Client: A histidine stands out at this site, its polar ring lying against both acidic and hydrophobic side chains of an 82-residue minibinder. The target is the late competence development protein ComFB from Bacillota, or possibly one domain of it.

Target sequence: MEVKNVVESLVWNNLDSVLAHKEGACRCERCRADIAAYALNRLKPRYVVTAEGEVYVKAEFLTPQFQLDVITALAEAVNQVSEHPNHGQPEE

Starting binder: SREARRRAKMMIEAAKRRNRRKMEAFQERAKRDPGISAKEKKRFMDSIIDELLSVIDRAKRMVAEADMSEDARRRALKSHHQ

Structure prediction before any mutation:
Amino acid sequence: MEVKNVVESLVWNNLDSVLAHKEGACRCERCRADIAAYALNRLKPRYVVTAEGEVYVKAEFLTPQFQLDVITALAEAVNQVSEHPNHGQPEE
Amino acid sequence: SREARRRAKMMIEAAKRRNRRKMEAFQERAKRDPGISAKEKKRFMDSIIDELLSVIDRAKRMVAEADMSEDARRRALKSHHQ
Repeated sequence: MEVKNVVESLVWNNLDSVLAHKEGACRCERCRADIAAYALNRLKPRYVVTAEGEVYVKAEFLTPQFQLDVITALAEAVNQVSEHPNHGQPEE
Repeated sequence: SREARRRAKMMIEAAKRRNRRKMEAFQERAKRDPGISAKEKKRFMDSIIDELLSVIDRAKRMVAEADMSEDARRRALKSHHQ
């Protein structure tokens, strides 16, 4: 039996798709981590325990509003981090 | 400026509502047409992402411009002295 935040998986699964749409955005591991952290701090966590929670949360994931909330949080994160990167090395 | 930030929030929320309607319509179409390809689904999601990034960028630029205009006005008032 495991507890996991399914929103975390959604953020990571969609991060690169959103990042690819921002011209000139840095894609280094630090910027991607900053983007994920920014987005997760703007999203309500969804903790589940194995099969029962996955079924309930899967139904919620079918709603357009929840999918848009995740994508919107990522879009805001990509915009913010791309304007104020904290990476130690410039991307070339 | 509070006014610019409120307007920016409204712009983003309006974009979310438009995209929600698009997603609802796409999901209904997908139920009726099981032949929708993965490439077609990706193109749809890309359009959603593009609109959101564009609106967020414009909203942030609007707030930044309002803040700079307020700062410039403040400096002009301070520079008026005897």

How do they fit together?

Consultant: Binder helix 1 lies over the target's Pro64 and Leu68, while helix 2 runs from that histidine, His21, toward the target's Ala75 and Asn79. The structures are computed, and each change in binding reflects how a predictive model rates that variant's interface, so nothing here is measured. Each step makes substitutions in the reference, the best binder so far.

Client: The first step combines p.Arg20Tyr in helix 1 and p.Leu52Ser in helix 2. Arg20 rests on the target's Leu68, and Leu52 on its Thr72. What happens?

Consultant: Predicted affinity stays about level, so the starting design remains the reference. Tyr20 shifts to the target's Pro64 and Gln65, and the small Ser52 only grazes its Ala75. Packing gained in one place may offset packing lost in the other.

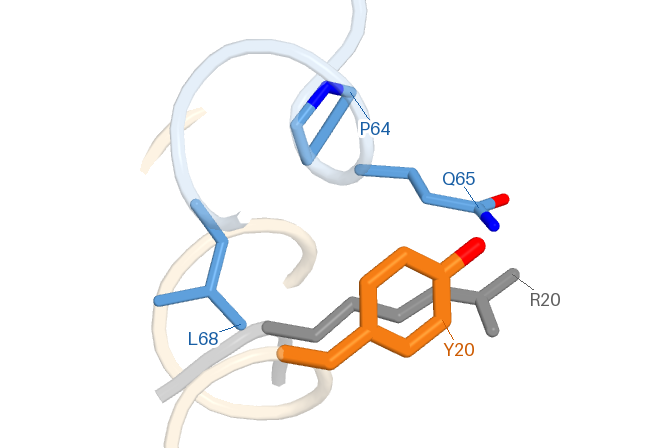
p.Arg20Tyr beside target Pro64, Gln65 and Leu68, with the old side chain gray, the new one orange and target residues blue. Throughout, dashed lines are the polar contacts of just the one model drawn; the text goes by what most predictions agree on, which may be fewer bonds.

Client: What about p.Ile48Met with p.Asp50Thr, in helix 2? Ile48 hardly reaches the target's Leu68, while Asp50 lies against its His21 and hydrogen-bonds to it.

Consultant: Binding is predicted to be much the same, and neither is kept. Met48 settles on Leu68, while Thr50 loses the hydrogen bond and nearly all contact with His21. That bond may be dispensable, or the methionine may compensate.

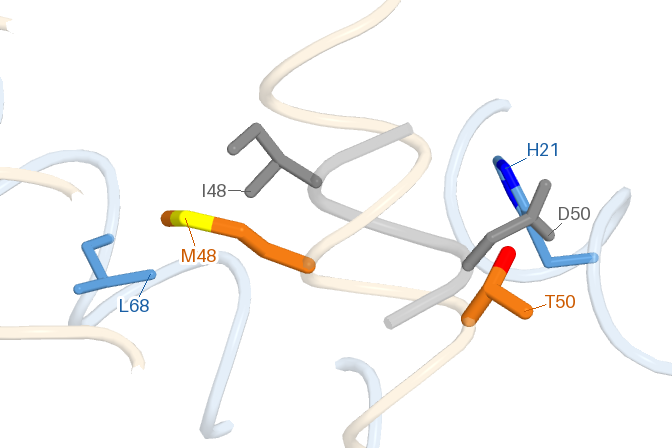
p.Asp50Thr and p.Ile48Met with target His21 and Leu68.

Client: In helix 1, Met23 covers the target's Pro64 and Leu68. How does p.Met23Phe fare?

Consultant: There is no clear predicted change, so methionine stays. The ring keeps Pro64 and trades Leu68 for the target's Gln67, apparently an even exchange between large hydrophobic side chains.

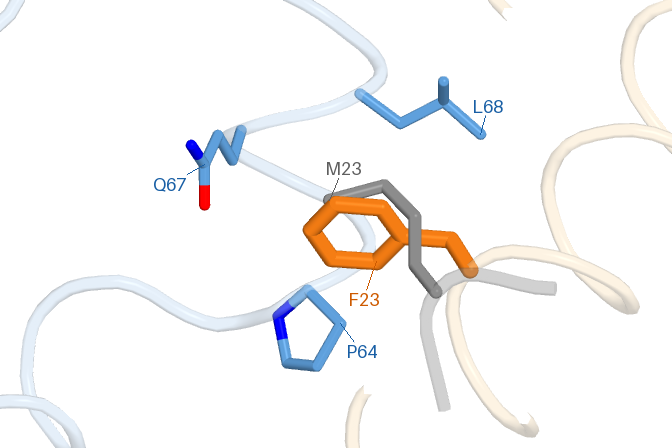
p.Met23Phe with target Pro64, Gln67 and Leu68.

Client: Next come p.Glu13Arg and p.Glu24Leu, also in helix 1. Glu13 has no lasting target contact, and Glu24 sits on the target's Pro64.

Consultant: The pair is predicted to improve binding and enters the reference. Leu24 still sits on Pro64, and Arg13 finds no steady partner. Leucine plausibly suits proline's nonpolar ring better than a carboxylate does, but the binder also becomes more positive, and neither substitution is tested alone.

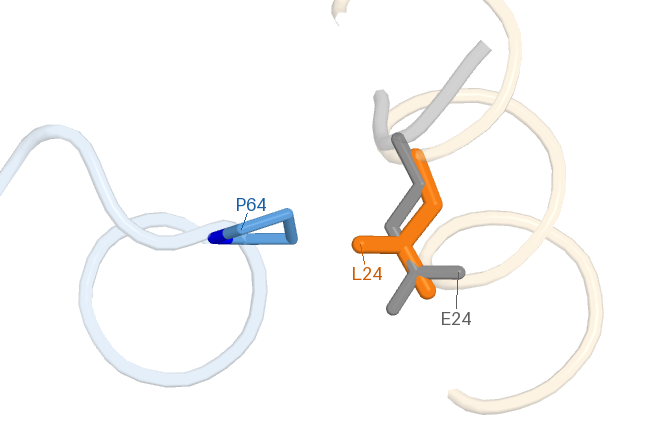
p.Glu24Leu against target Pro64.

Client: In this reference, the binder's Leu52 only brushes the target's Leu68, Ile71 and Thr72. What does p.Leu52Ile do?

Consultant: Predicted affinity rises, and Ile52 is carried forward. It now rests against Thr72. Isoleucine is the same size as leucine but branches nearer the backbone, which may put its bulk closer to the target helix.

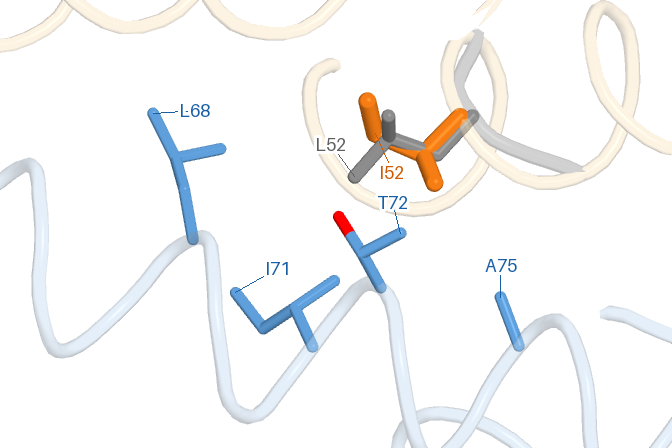
p.Leu52Ile with target Leu68, Ile71, Thr72 and Ala75.

Client: And p.Ile49Val with p.Ile56Leu, in helix 2? Ile49 touches the target's Ser17, Val18, His21 and Ile71, and Ile56 its Ala75, Glu76 and Asn79.

Consultant: Together they are expected to hurt, so both isoleucines stay. The shorter Val49 loses Ser17, Leu56 loses Asn79, and the binder's Lys60 drops its hydrogen bond to the target's Gln80. Both replacements are still hydrophobic, so shape seems to matter, though either could be responsible.

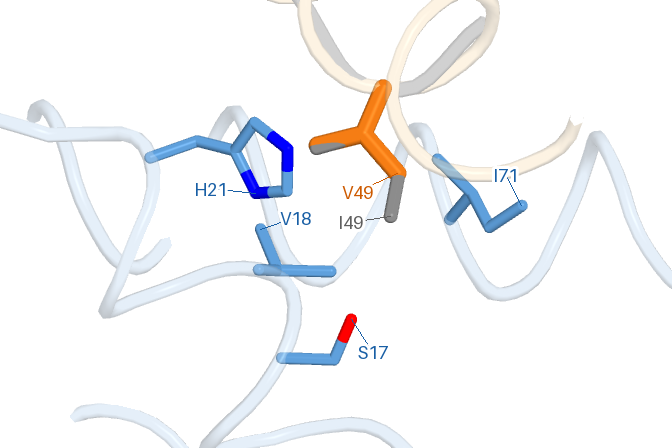
p.Ile49Val with target Ser17, Val18, His21 and Ile71.

Client: His81, near the end of binder helix 2, makes no stable contact with the target. Does p.His81Asn matter?

Consultant: Predicted binding holds steady, and the reference stands. Asn81 is likewise away from the interface. The binder's Lys60 picks up contact with the target's Glu83, without evident benefit.

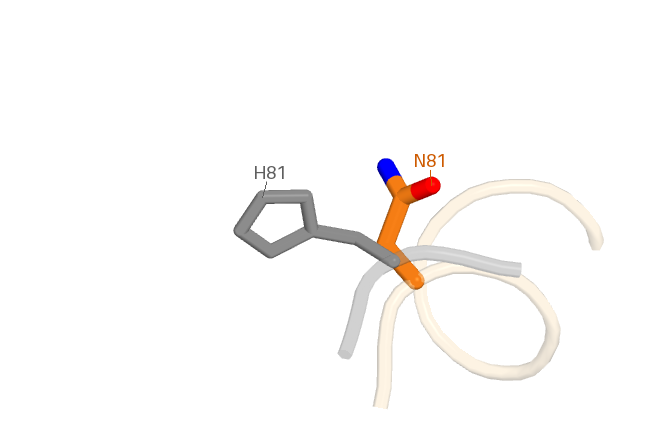
p.His81Asn, with no target residue near enough to draw.

Client: The binder's Met23 now spans the target's Pro64, Gln67 and Leu68. What follows from p.Met23Ala?

Consultant: A large predicted loss, so it is discarded. Ala23 reaches only Pro64. Nearby, the binder's Lys16 loses its salt bridge to the target's Asp69, and binder Arg20 and Leu24 come off Leu68 and Pro64 respectively. Bulk at position 23 probably helps seat this whole stretch of helix 1.

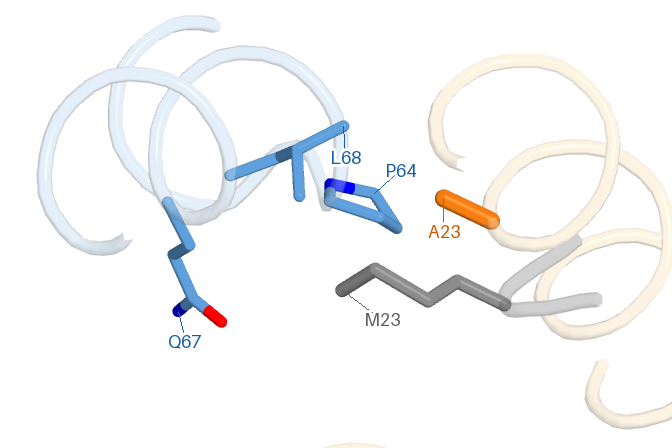
p.Met23Ala with target Pro64, Gln67 and Leu68.

Client: Asn19, in binder helix 1, leans on the target's Leu68. How about p.Asn19Leu?

Consultant: It is expected to make little difference and is not adopted. Leu19 leans on the same leucine, so extra hydrophobicity seems to buy little here. Elsewhere, the salt bridge from the binder's Asp57 to the target's Lys22 disappears.

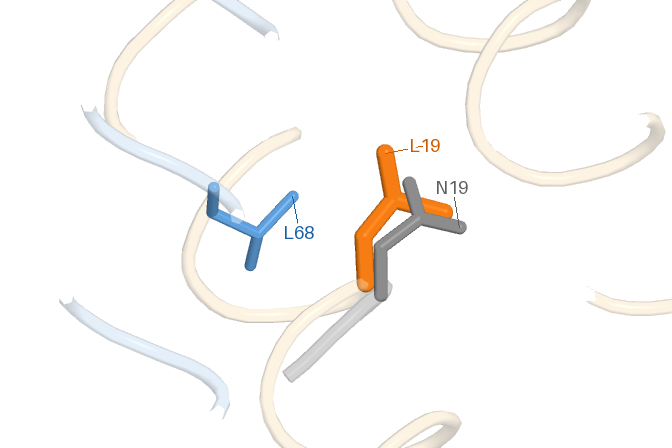
p.Asn19Leu beside target Leu68.

Client: Then p.Met23Tyr, replacing the methionine that lies across the target's Pro64, Gln67 and Leu68?

Consultant: This is predicted to weaken binding, and Met23 remains. Tyrosine keeps Pro64 and Gln67 but misses Leu68. Phenylalanine has those same contacts without a penalty, so contacts alone don't explain it. The added hydroxyl may be costly to bury, although the two rings are compared with different references.

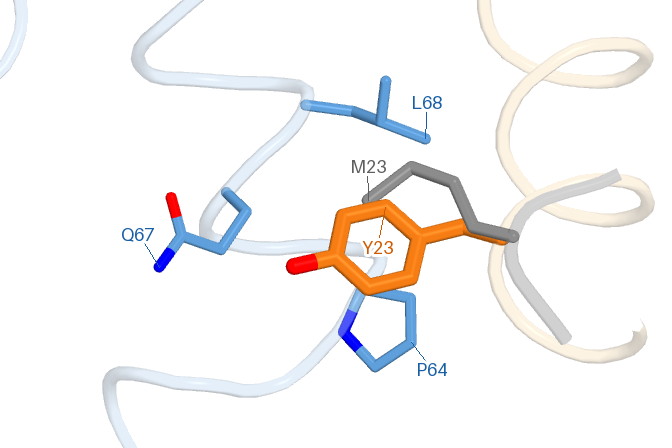
p.Met23Tyr with target Pro64, Gln67 and Leu68.

Client: The next step pairs p.Asp57Val and p.Lys60Ser in helix 2. Asp57 has a salt bridge to the target's Lys22 and a hydrogen bond to its Asn79. Lys60 rests on Asn79, hydrogen-bonds to it and to target Gln80, and forms a salt bridge with target Glu83.

Consultant: They are predicted to strengthen binding, and both join the reference. Those polar links vanish: Val57 merely skims Lys22 and Asn79, and Ser60 skims Asn79. However, the binder's Ile52 gains the target's Leu68 and Ile71, and binder Asp46 exchanges its hydrogen bond to target His21 for one involving backbone. Exposed salt bridges often contribute little because water competes for the charges, and shedding these may let the hydrophobic middle settle closer. The credit belongs to the pair.

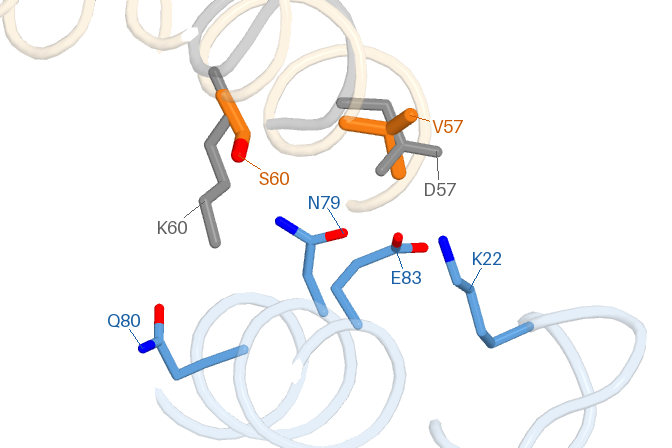
p.Lys60Ser and p.Asp57Val with target Lys22, Asn79, Gln80 and Glu83.

Client: What of p.Ile49Val with p.Ile52Arg? Ile49 now meets the target's Val18, His21 and Ile71, and Ile52 its Leu68, Ile71 and Thr72.

Consultant: Predicted affinity falls sharply, and the reference is unchanged. The binder cannot be placed reliably, so its new contacts are unknown. A long, charged arginine in a largely nonpolar patch is the likelier cause, but Val49 also features in an earlier predicted loss and may contribute.

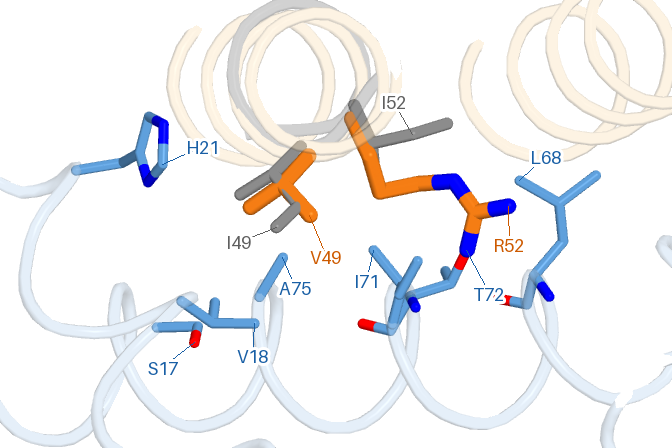
p.Ile49Val and p.Ile52Arg laid onto the earlier design's pose, with target Val18, His21, Leu68, Ile71 and Thr72.

Client: Leu53, in binder helix 2, lies against the target's His21, Lys22 and Ala75. What is the prediction for p.Leu53Glu?

Consultant: It is predicted to impair binding, so leucine stays. Glu53 keeps His21 and Lys22 but leaves Ala75, and it forms no salt bridge with the lysine. The binder also loses Asp46's backbone hydrogen bond to His21 and Arg20's contact with target Leu68, though its Lys16 gains packing against target Asp69. The carboxylate probably gives up water for little return.

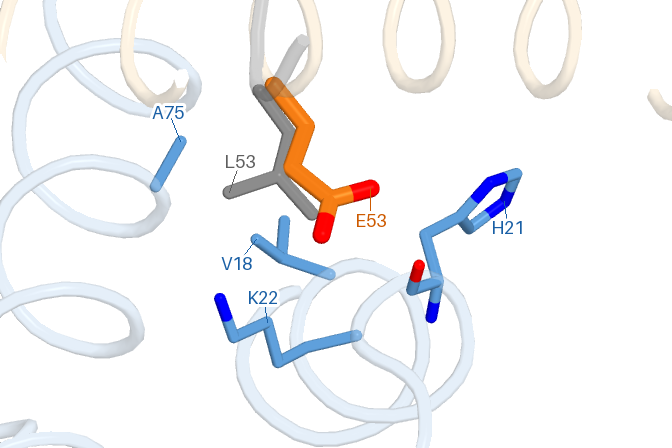
p.Leu53Glu with target Val18, His21, Lys22 and Ala75.

Client: How do p.Lys16Arg in helix 1 and p.Ile52Met do together? Lys16 pairs with the target's Asp69 and touches its Thr72, while Ile52 contacts its Leu68, Ile71 and Thr72.

Consultant: There is neither a clear predicted gain nor a loss, and they are not carried forward. Met52 keeps the same partners. Arg16 retains the salt bridge, hydrogen-bonds to Thr72 and the Leu68 backbone, and lies on Leu68, which the binder's Arg20 vacates. The new contacts may largely substitute for old ones.

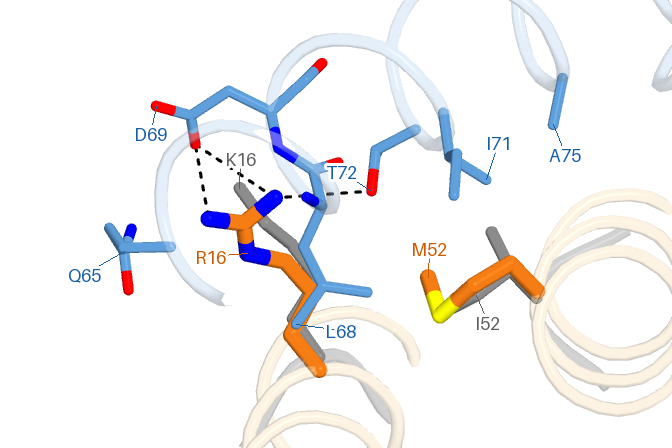
p.Lys16Arg and p.Ile52Met with target Leu68, Asp69, Ile71 and Thr72.

Client: Now p.Ile49Met with p.Ile56Lys. Ile49 sits among the target's Val18, His21 and Ile71, and Ile56 on its Ala75, Glu76 and Asn79.

Consultant: These are expected to hurt badly, and both are dropped. No trustworthy arrangement of the complex emerges. Flexible methionine may fit poorly where isoleucine sits, or lysine's charge may disrupt packing despite the nearby Glu76; this step cannot separate the two.

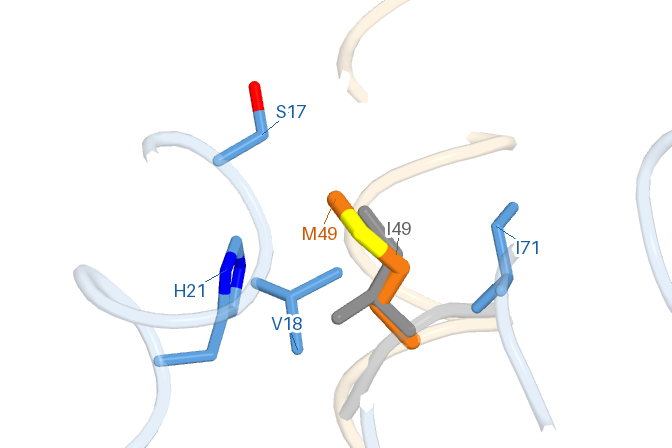
p.Ile49Met with target Ser17, Val18, His21 and Ile71.

Client: And p.Leu53Tyr with p.Ile56Gln? Leu53 touches the target's His21, Lys22 and Ala75, and Ile56 its Ala75, Glu76 and Asn79.

Consultant: The predicted loss is large, so the reference holds. Tyr53 keeps leucine's partners, adds the target's Val18, Val78 and Asn79, and hydrogen-bonds to the Val18 backbone. Gln56 hydrogen-bonds to Asn79 and the target backbone at Thr72 and Glu76. Yet binder Ile49 comes off target Ile71, and binder Arg20 off target Leu68. The new side chains may wedge the binder out of its seat, at a cost their added contacts don't repay.

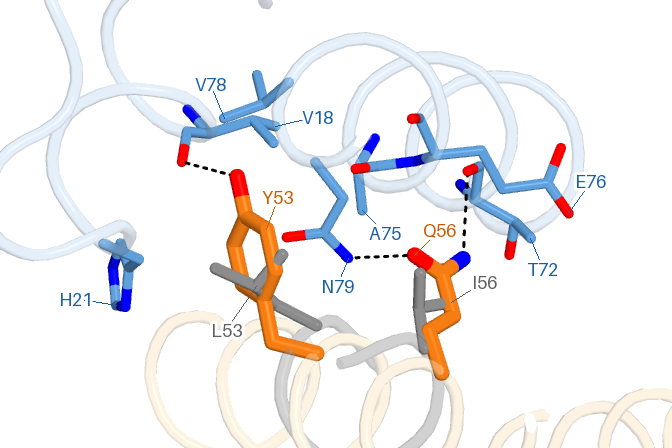
p.Leu53Tyr and p.Ile56Gln with target Val18, His21, Thr72, Ala75, Glu76, Val78 and Asn79.

Client: What does p.Ile56Gln do alone, replacing the isoleucine on the target's Ala75, Glu76 and Asn79?

Consultant: Predicted affinity falls, though less steeply, and Ile56 is retained. Gln56 keeps Ala75 and Glu76 and hydrogen-bonds to the target's Thr72 backbone, but loses Asn79, as Leu56 does. Isoleucine's nonpolar, branched shape seems worth more than that bond. The comparison also suggests that Tyr53 deepens the loss in the paired step.

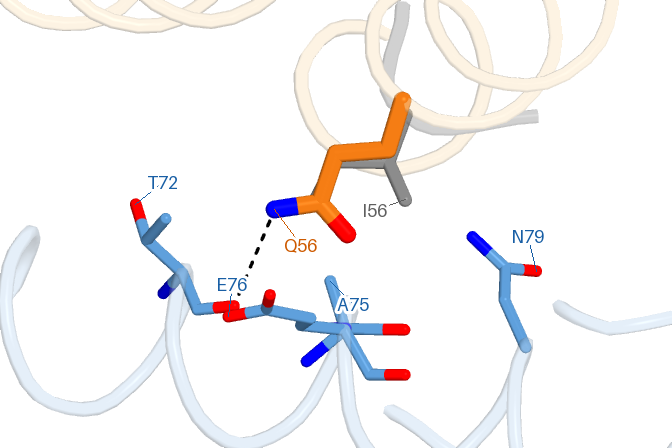
p.Ile56Gln with target Thr72, Ala75, Glu76 and Asn79.

Client: Which design comes out best overall?

Consultant: The one carrying p.Glu13Arg, p.Glu24Leu, p.Leu52Ile, p.Asp57Val and p.Lys60Ser. It shows a large predicted gain over the start, with a confidently modelled interface.

Final binder: SREARRRAKMMIRAAKRRNRRKMLAFQERAKRDPGISAKEKKRFMDSIIDEILSVIVRASRMVAEADMSEDARRRALKSHHQ

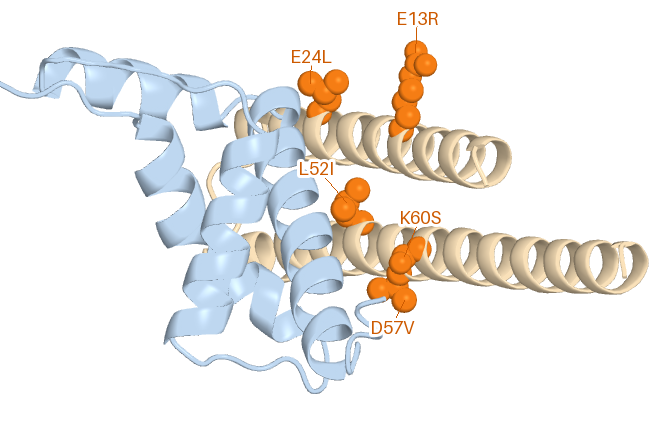
The final complex, with the target pale blue, the binder pale orange and side chains that differ from the start as orange spheres.

Client: So what does this target want from a binder?

Consultant: The predictions favor a closely fitted hydrophobic stripe on binder helix 2. Ile49 meets the target's Val18, His21 and Ile71; Ile52 its Leu68, Ile71 and Thr72; Leu53 its His21, Lys22 and Ala75; and Ile56 its Ala75, Glu76 and Asn79. Position 52 prefers isoleucine to leucine and tolerates methionine alongside Arg16. The binder's Asp46 and Asp50 also lie against His21, while smaller or uncharged Val57 and Ser60 together outperform the original charged pair.

On helix 1, they favor a large nonpolar residue at 23, methionine or perhaps phenylalanine, over the target's Pro64. Leu24 sits beside it, favored jointly with Arg13, and a positive residue at 16 pairs with the target's Asp69.

They disfavor alanine or tyrosine at binder position 23, glutamate at 53 and glutamine at 56, especially with tyrosine at 53. Arginine at 52, leucine or lysine at 56, and valine or methionine at 49 are suspect, though only from paired substitutions. Overall, the predictions reward preserving the nonpolar fit more than adding hydrogen bonds.